Nanobody mutations at the interface with a UPF0250 protein

A tyrosine on one helix of the target, the UPF0250 protein HKO88_09215 from a Xanthomonadales bacterium, lies amid a site that also spans strands and loops. Every structure and outcome here is a computed prediction, and none has been tested in an assay.

Target sequence: MASVNPPKNTQNEQETLFEFPCKFPVKAMGRDEKSLEALVTGIVLRHAELWMDEPVTTIPSSSGTYLSVTVTIEATSKPQLDRIYQDLTDCEQVLIAL

Starting nanobody: EVQLQASGGGLVQAGGSLRLSCAASRSLLSFIRLGWYRQAPGKQRELVASILVFGWTNYPDSVKGRFAISRDNAENTVYLQMNSLKPEDTAVYYCNTEDLGNEDFWGQGTQVTVSS

A model of the two together, with the target as the first chain:
Amino acid sequence: MASVNPPKNTQNEQETLFEFPCKFPVKAMGRDEKSLEALVTGIVLRHAELWMDEPVTTIPSSSGTYLSVTVTIEATSKPQLDRIYQDLTDCEQVLIAL
Amino acid sequence: EVQLQASGGGLVQAGGSLRLSCAASRSLLSFIRLGWYRQAPGKQRELVASILVFGWTNYPDSVKGRFAISRDNAENTVYLQMNSLKPEDTAVYYCNTEDLGNEDFWGQGTQVTVSS
Repeated sequence: MASVNPPKNTQNEQETLFEFPCKFPVKAMGRDEKSLEALVTGIVLRHAELWMDEPVTTIPSSSGTYLSVTVTIEATSKPQLDRIYQDLTDCEQVLIAL
Repeated sequence: EVQLQASGGGLVQAGGSLRLSCAASRSLLSFIRLGWYRQAPGKQRELVASILVFGWTNYPDSVKGRFAISRDNAENTVYLQMNSLKPEDTAVYYCNTEDLGNEDFWGQGTQVTVSS
């Protein structure tokens, strides 16, 4: 079962203690490839703006086999996040989207 | 401060099932991510399931189709349903949450042992 298990609710039906717009650290993990950071960044920024120009960061995963890319965005709606996560899930180089 | 209490581990035969529970001391709706990790002896801790506050779930290939993360917001409890268990699933399992401030909270581990 991939990360494409879509939420069953719209933004207006989703209970949450935070409101849009909000800071949201989108994380994606993939194999240690030179292009991973650029690929993930490109996907995320098709749909969102960086939160306060925070730099994209890339660190090794705890196991060391993978890279973890974090793109911290200004999240404006649930449908926006859904589009981002769907595109990340569709990307072959992205093994896990968090 | 957030307290997470994981339970439900135990000894199970290969092919069996277990359901882990993680009770949180704060509303689950205050977290952007909820997850389960595991660590076997001599290995690094690895993610086995995550669920975003908006419902997106993710699993590594090693457990995909066998494990399912879920939550009960009214009970502030996160679950991990583990089916078709294999000896290689033997590990200490930890629950984890992350809030908007990017602060991680970790529960105590619960041991899962799968015998052949």

Numbering is sequential along each chain, with no antibody scheme applied. The nanobody's Leu52 and Trp56, in CDR2, both rest on that tyrosine, the target's Tyr85. All mutations are in the nanobody, and each variant is compared with the baseline, the best design so far.

1. T57I in CDR2 and L100A in CDR3 are together expected to help. The smaller Ala100 touches target Lys23, whereas leucine lay against target Phe18, and position 57 has no steady contact either way. The pose shifts, and the binder's Leu29 loses its hold on the target loop from Glu15 to Leu17. Both mutations enter the baseline.

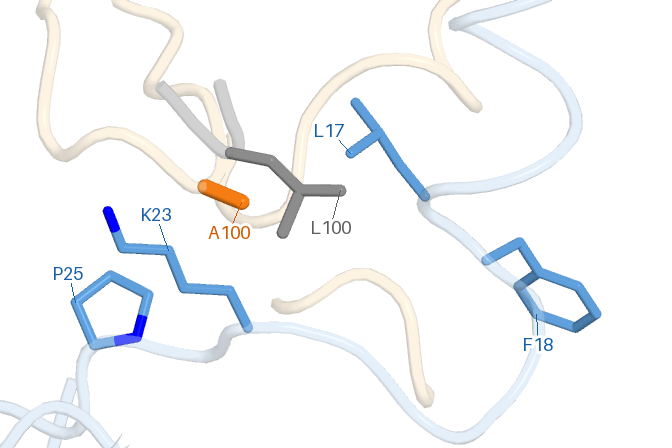
L100A is shown with target Leu17, Phe18, Lys23 and Pro25, with the old side chain gray, the new one orange and target residues blue. Each close-up shows one of several predicted models, with close polar atoms joined by dashes; the text goes by what most predictions agree on, which may be fewer bonds.

2. With N58S in CDR2 and E103K in CDR3, predicted affinity is higher. Serine, like asparagine, touches target Ile96 and hydrogen-bonds to the backbone of target Ala97, while position 103 makes no lasting contact. The binder's Lys64 newly meets target Ala2, but the contacts offer no clear explanation. Both mutations are kept.

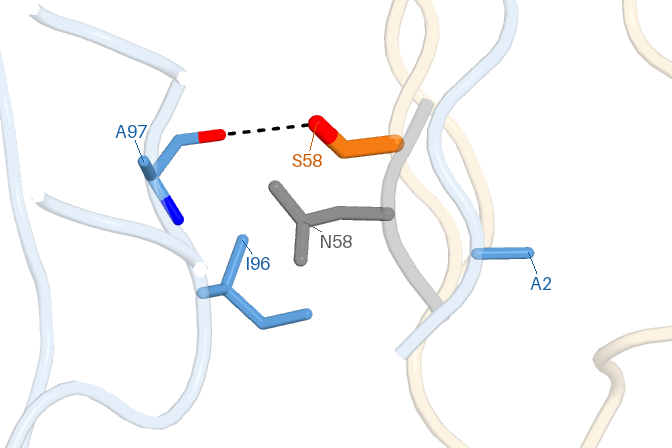
N58S is shown with target Ala2, Ile96 and Ala97.

3. G101D in CDR3 is predicted to be helpful. Glycine had no steady partner, whereas aspartate forms a salt bridge with target Lys23. That charge pair probably accounts for the gain, although the pose also moves and the contact with target Ala2 disappears. Asp101 joins the baseline.

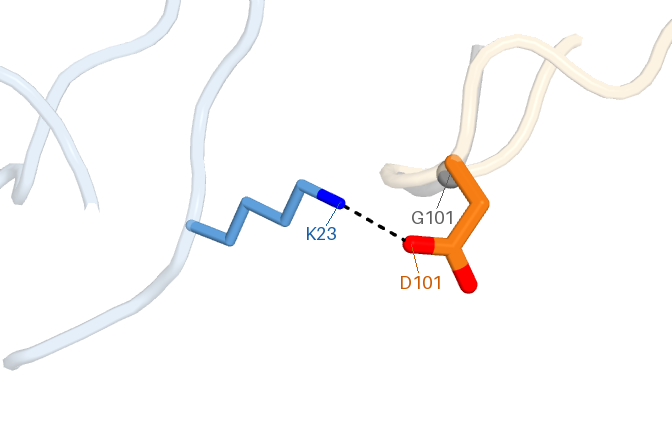
G101D is shown with target Lys23.

4. S50L and V53A, both in CDR2, leave predicted affinity about the same. Leu50 packs against target Leu98, which serine only grazed, and Ala53 retains valine's contact with target Phe18. CDR1 gains contacts while others are lost, so the changes may offset each other. Neither mutation is kept.

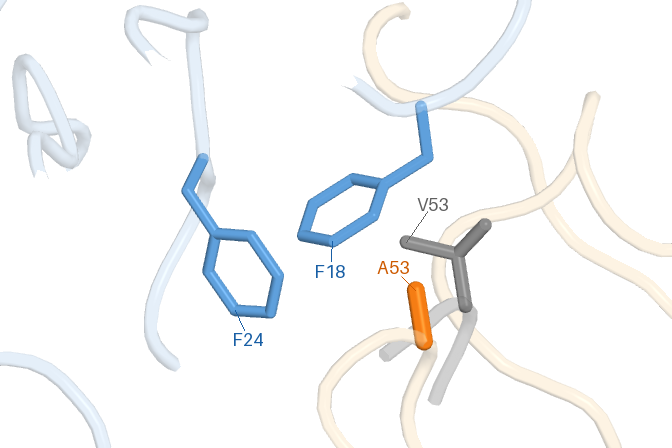
V53A is shown with target Phe18 and Phe24.

5. L29Y in CDR1 with S58K in CDR2 makes the nanobody much less likely to bind, by the model. Position 29 moves from target Gln14 to Leu17 as the pose shifts. Lys58 still touches target Ile96 but lacks the hydrogen bond to Ala97, perhaps because its polar tip lies too far out. Either mutation could be responsible, and both are dropped.

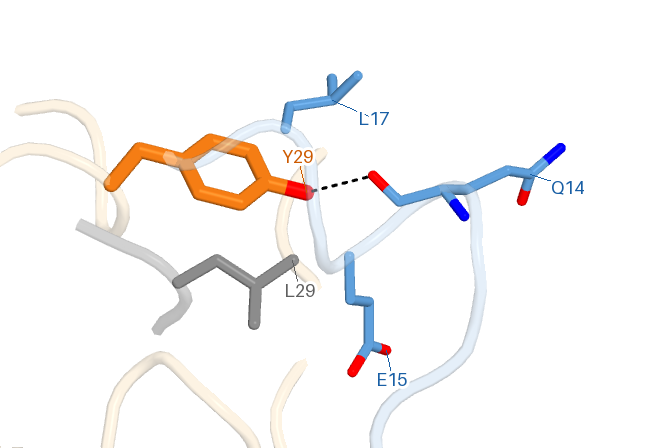
L29Y is shown with target Gln14, Glu15 and Leu17.

6. N102G in CDR3 is predicted to be harmless, though no improvement. Removing the side chain ends its contact with target Pro25 and shifts the pose, which suggests that this contact contributes little. The baseline stands.

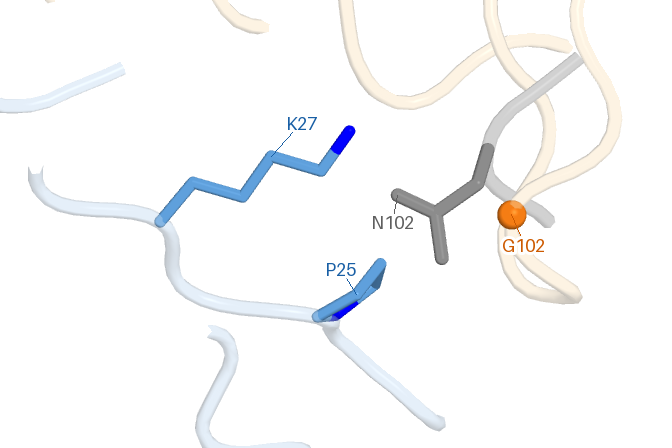
N102G is shown with target Pro25 and Lys27.

7. For N102T, the predicted effect is neutral. Threonine, another small polar residue, takes over asparagine's contact with target Pro25, and nothing else changes appreciably. Asn102 stays.

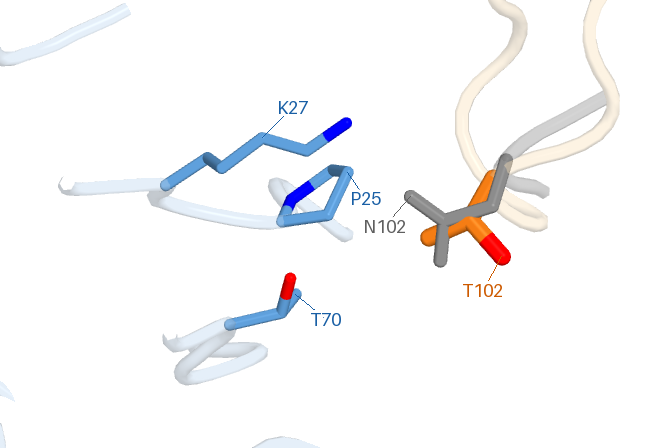
N102T is shown with target Pro25, Lys27 and Thr70.

8. I57T, which restores the starting residue, is expected to make little difference. Neither side chain engages the target steadily. This suggests that the gain in variant 1 came mainly from L100A. The baseline retains Ile57.

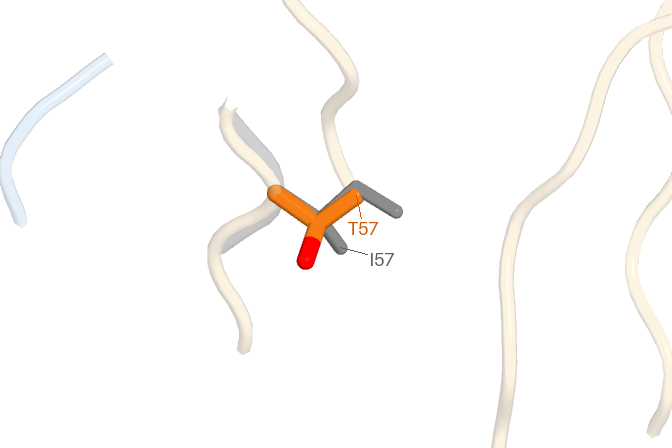
I57T is shown, with no target residue near enough to draw.

9. With N102Y, predicted affinity is essentially unchanged. The ring touches target Lys23, Pro25 and Thr72, and adds a hydrogen bond to Thr72. Since glycine, threonine and tyrosine all match asparagine, this position seems tolerant, and extra contacts here bring no evident reward. The mutation is not adopted.

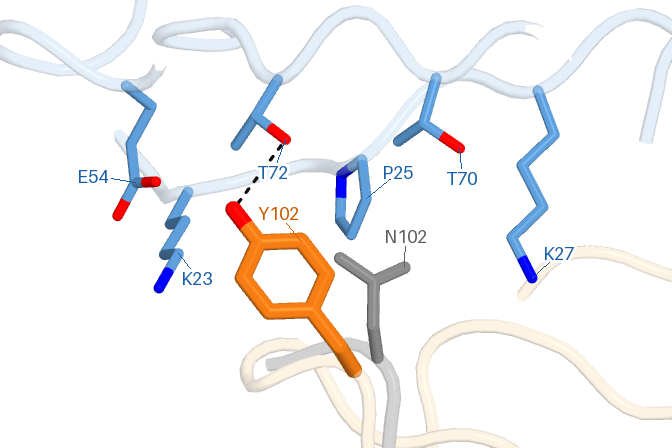
N102Y is shown with target Lys23, Pro25, Lys27, Glu54, Thr70 and Thr72.

10. S58K combined with D101Y is expected to hurt badly. The model cannot place this variant reliably, so its contacts are unknown. Tyrosine cannot replace Asp101's salt bridge to target Lys23, and Ser58's hydrogen bond to target Ala97 is again at risk. S58K is shared with variant 5, making it suspect, but it is never tested alone. Both are discarded.

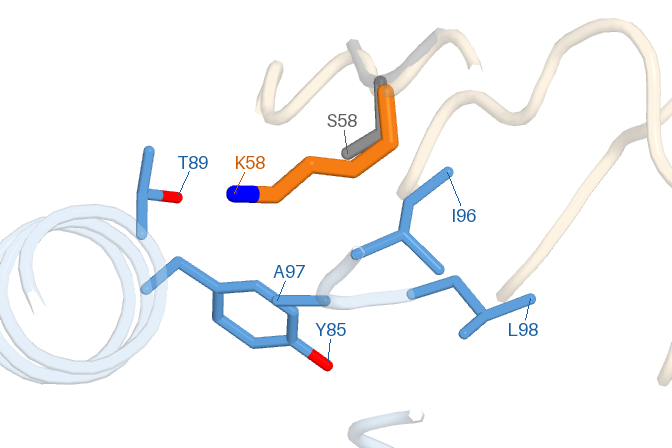
S58K is laid onto the baseline pose, with target Tyr85, Thr89, Ile96, Ala97 and Leu98.

11. The predicted effect of L34M in CDR1 is positive. Neither residue has a steady target contact, but the binder's Arg26 now meets target Glu15, and its Leu29 forms a backbone-to-backbone hydrogen bond with target Phe18. Methionine may act indirectly by settling CDR1, although similar contacts arose in variant 4 without a net gain. Met34 enters the baseline.

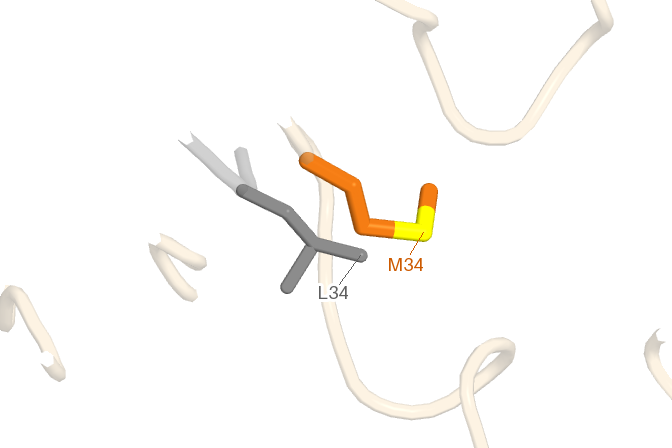
L34M is shown, with no target residue near enough to draw.

12. R26Y and I32Y, both in CDR1, are predicted to be very harmful as a pair. Tyr26 loses arginine's salt bridge to target Glu15. Tyr32 keeps target Phe24 but trades Pro25 for Phe18 and Lys23, and the binder's Leu29 loses its backbone bond. Lost charge, added bulk or both may disturb the loop. The baseline is unchanged.

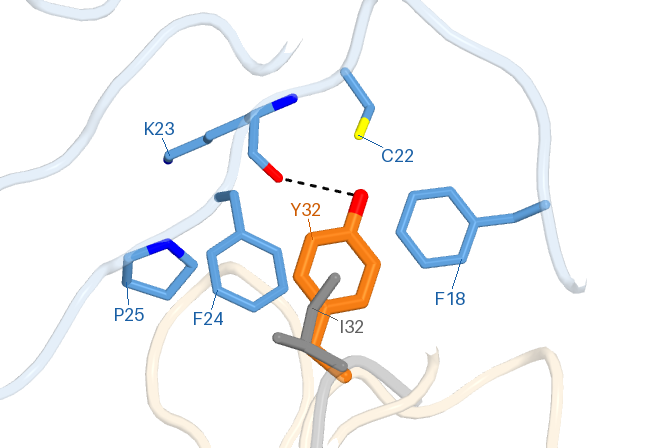
I32Y is shown with target Phe18, Cys22, Lys23, Phe24 and Pro25.

13. With I57T and A100L, reversing variant 1, predicted affinity is far lower. Thr57 only brushes target Ser3. Leu100 returns to target Phe18, the pose shifts, and CDR1 loses its contact with target Glu15 and its backbone bond to Phe18. Because I57T alone was neutral on an earlier baseline, leucine is the likelier cause, perhaps by competing with CDR1 for Phe18. Neither reversal is kept.

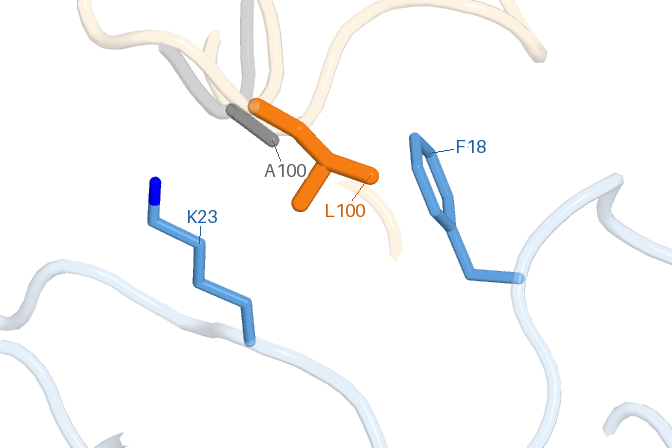
A100L is shown with target Phe18 and Lys23, the old binder laid onto the new pose.

14. For S27W with R33D in CDR1, the predicted effect is strongly negative. No trustworthy pose emerges. Ser27 only skimmed target Leu17, but Arg33 hydrogen-bonded to the backbone of target Pro25 and Leu98, despite the like charge of nearby target Lys27. Aspartate might suit that lysine, yet it is short and cannot donate those bonds. This is a plausible cause, though the bulky tryptophan may contribute. Both are rejected.

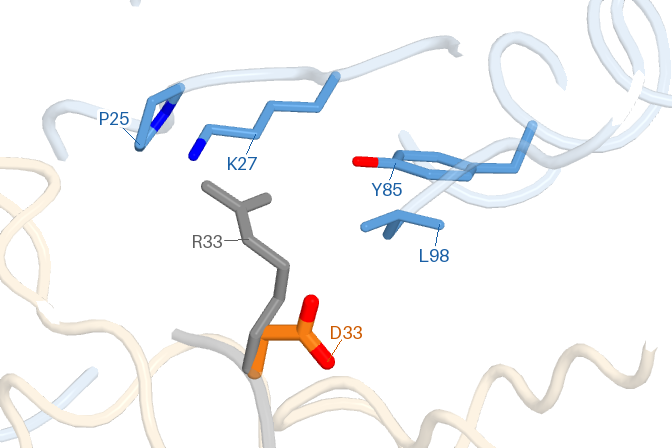
R33D is laid onto the baseline pose, with target Pro25, Lys27, Tyr85 and Leu98.

15. L52S in CDR2 is expected to hurt greatly. Leucine packed against target Tyr85 and Leu98, whereas serine finds no steady partner. The pose shifts and CDR1 loses its contact with target Glu15 and its backbone bond, suggesting that this hydrophobic packing positions much of the interface. Leu52 stays.

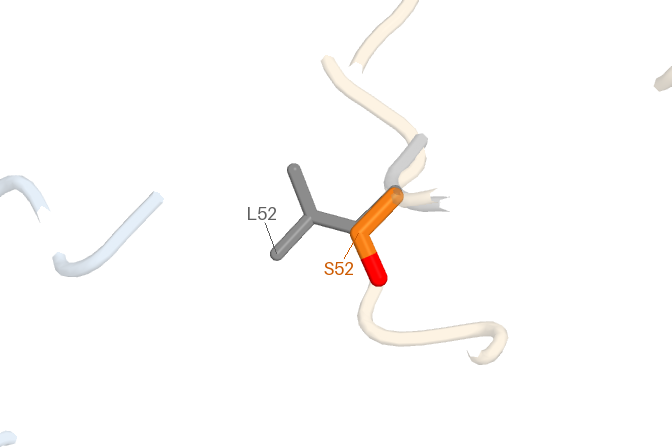
L52S is shown with the old binder laid onto the new pose and no target residue near enough to draw.

16. W56I in CDR2 leaves the nanobody less likely to bind, by the model. Tryptophan spanned Asp82, Tyr85 and Gln86 on the target helix, while isoleucine touches Leu81 and Tyr85. The same CDR1 contacts are lost. A broad ring apparently covers this helix better than a compact aliphatic group, and Trp56 is retained.

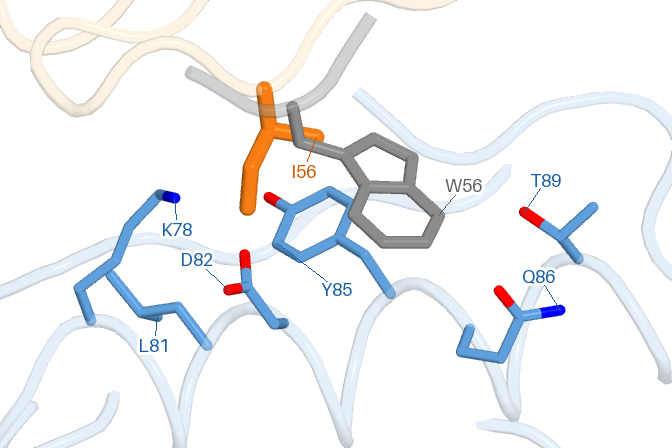
W56I is shown with target Lys78, Leu81, Asp82, Tyr85, Gln86 and Thr89.

17. L52D is predicted to be severely harmful. Aspartate touches target Phe24 instead of Tyr85 and Leu98, and the pose moves again. A charge is probably costly among these nonpolar groups, but the similar result with uncharged serine points to lost hydrophobic packing as the common cause. The baseline stands.

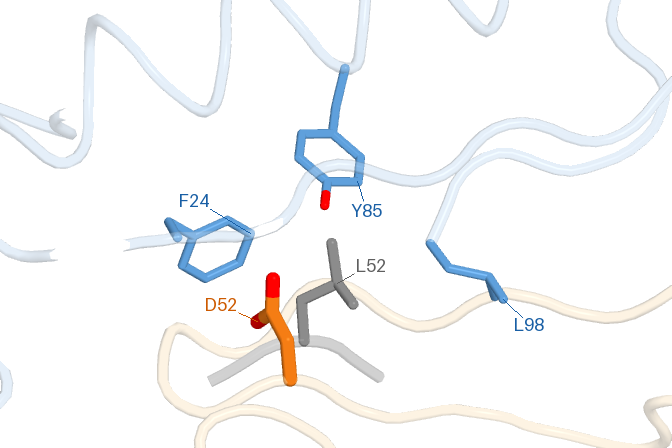
L52D is shown with target Phe24, Tyr85 and Leu98.

The best design overall is variant 11, carrying L34M, T57I, N58S, L100A, G101D and E103K. Its predicted affinity is far higher than that of the starting nanobody, and its interface is modelled with confidence.

Final nanobody: EVQLQASGGGLVQAGGSLRLSCAASRSLLSFIRMGWYRQAPGKQRELVASILVFGWISYPDSVKGRFAISRDNAENTVYLQMNSLKPEDTAVYYCNTEDADNKDFWGQGTQVTVSS

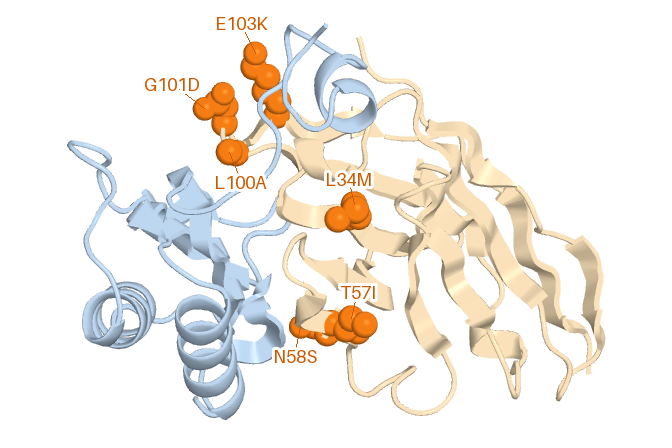
The final complex has the target in pale blue, the binder in pale orange and side chains that differ from the start as orange spheres.

Against this target, the predictions favor a hydrophobic and aromatic CDR2: Leu52 against the target's Tyr85 and Leu98, and Trp56 along its helix. The binder's Phe54 also packs widely, from target Phe18 and Phe24 to the helix, but is never varied. Around this core, the binder's Asp101 and untested Glu98 pair with target Lys23 and Lys27. A small residue at binder position 100 and methionine at 34 are favored, while positions 57 and 102 tolerate the substitutions tried. Evidence from paired mutations more tentatively supports keeping the binder's Arg26, Ile32, Arg33 and a short hydrogen-bonding residue at 58. The predictions argue against polar or charged residues at 52, a smaller aliphatic residue at 56 and, probably, leucine at 100 or lysine at 58.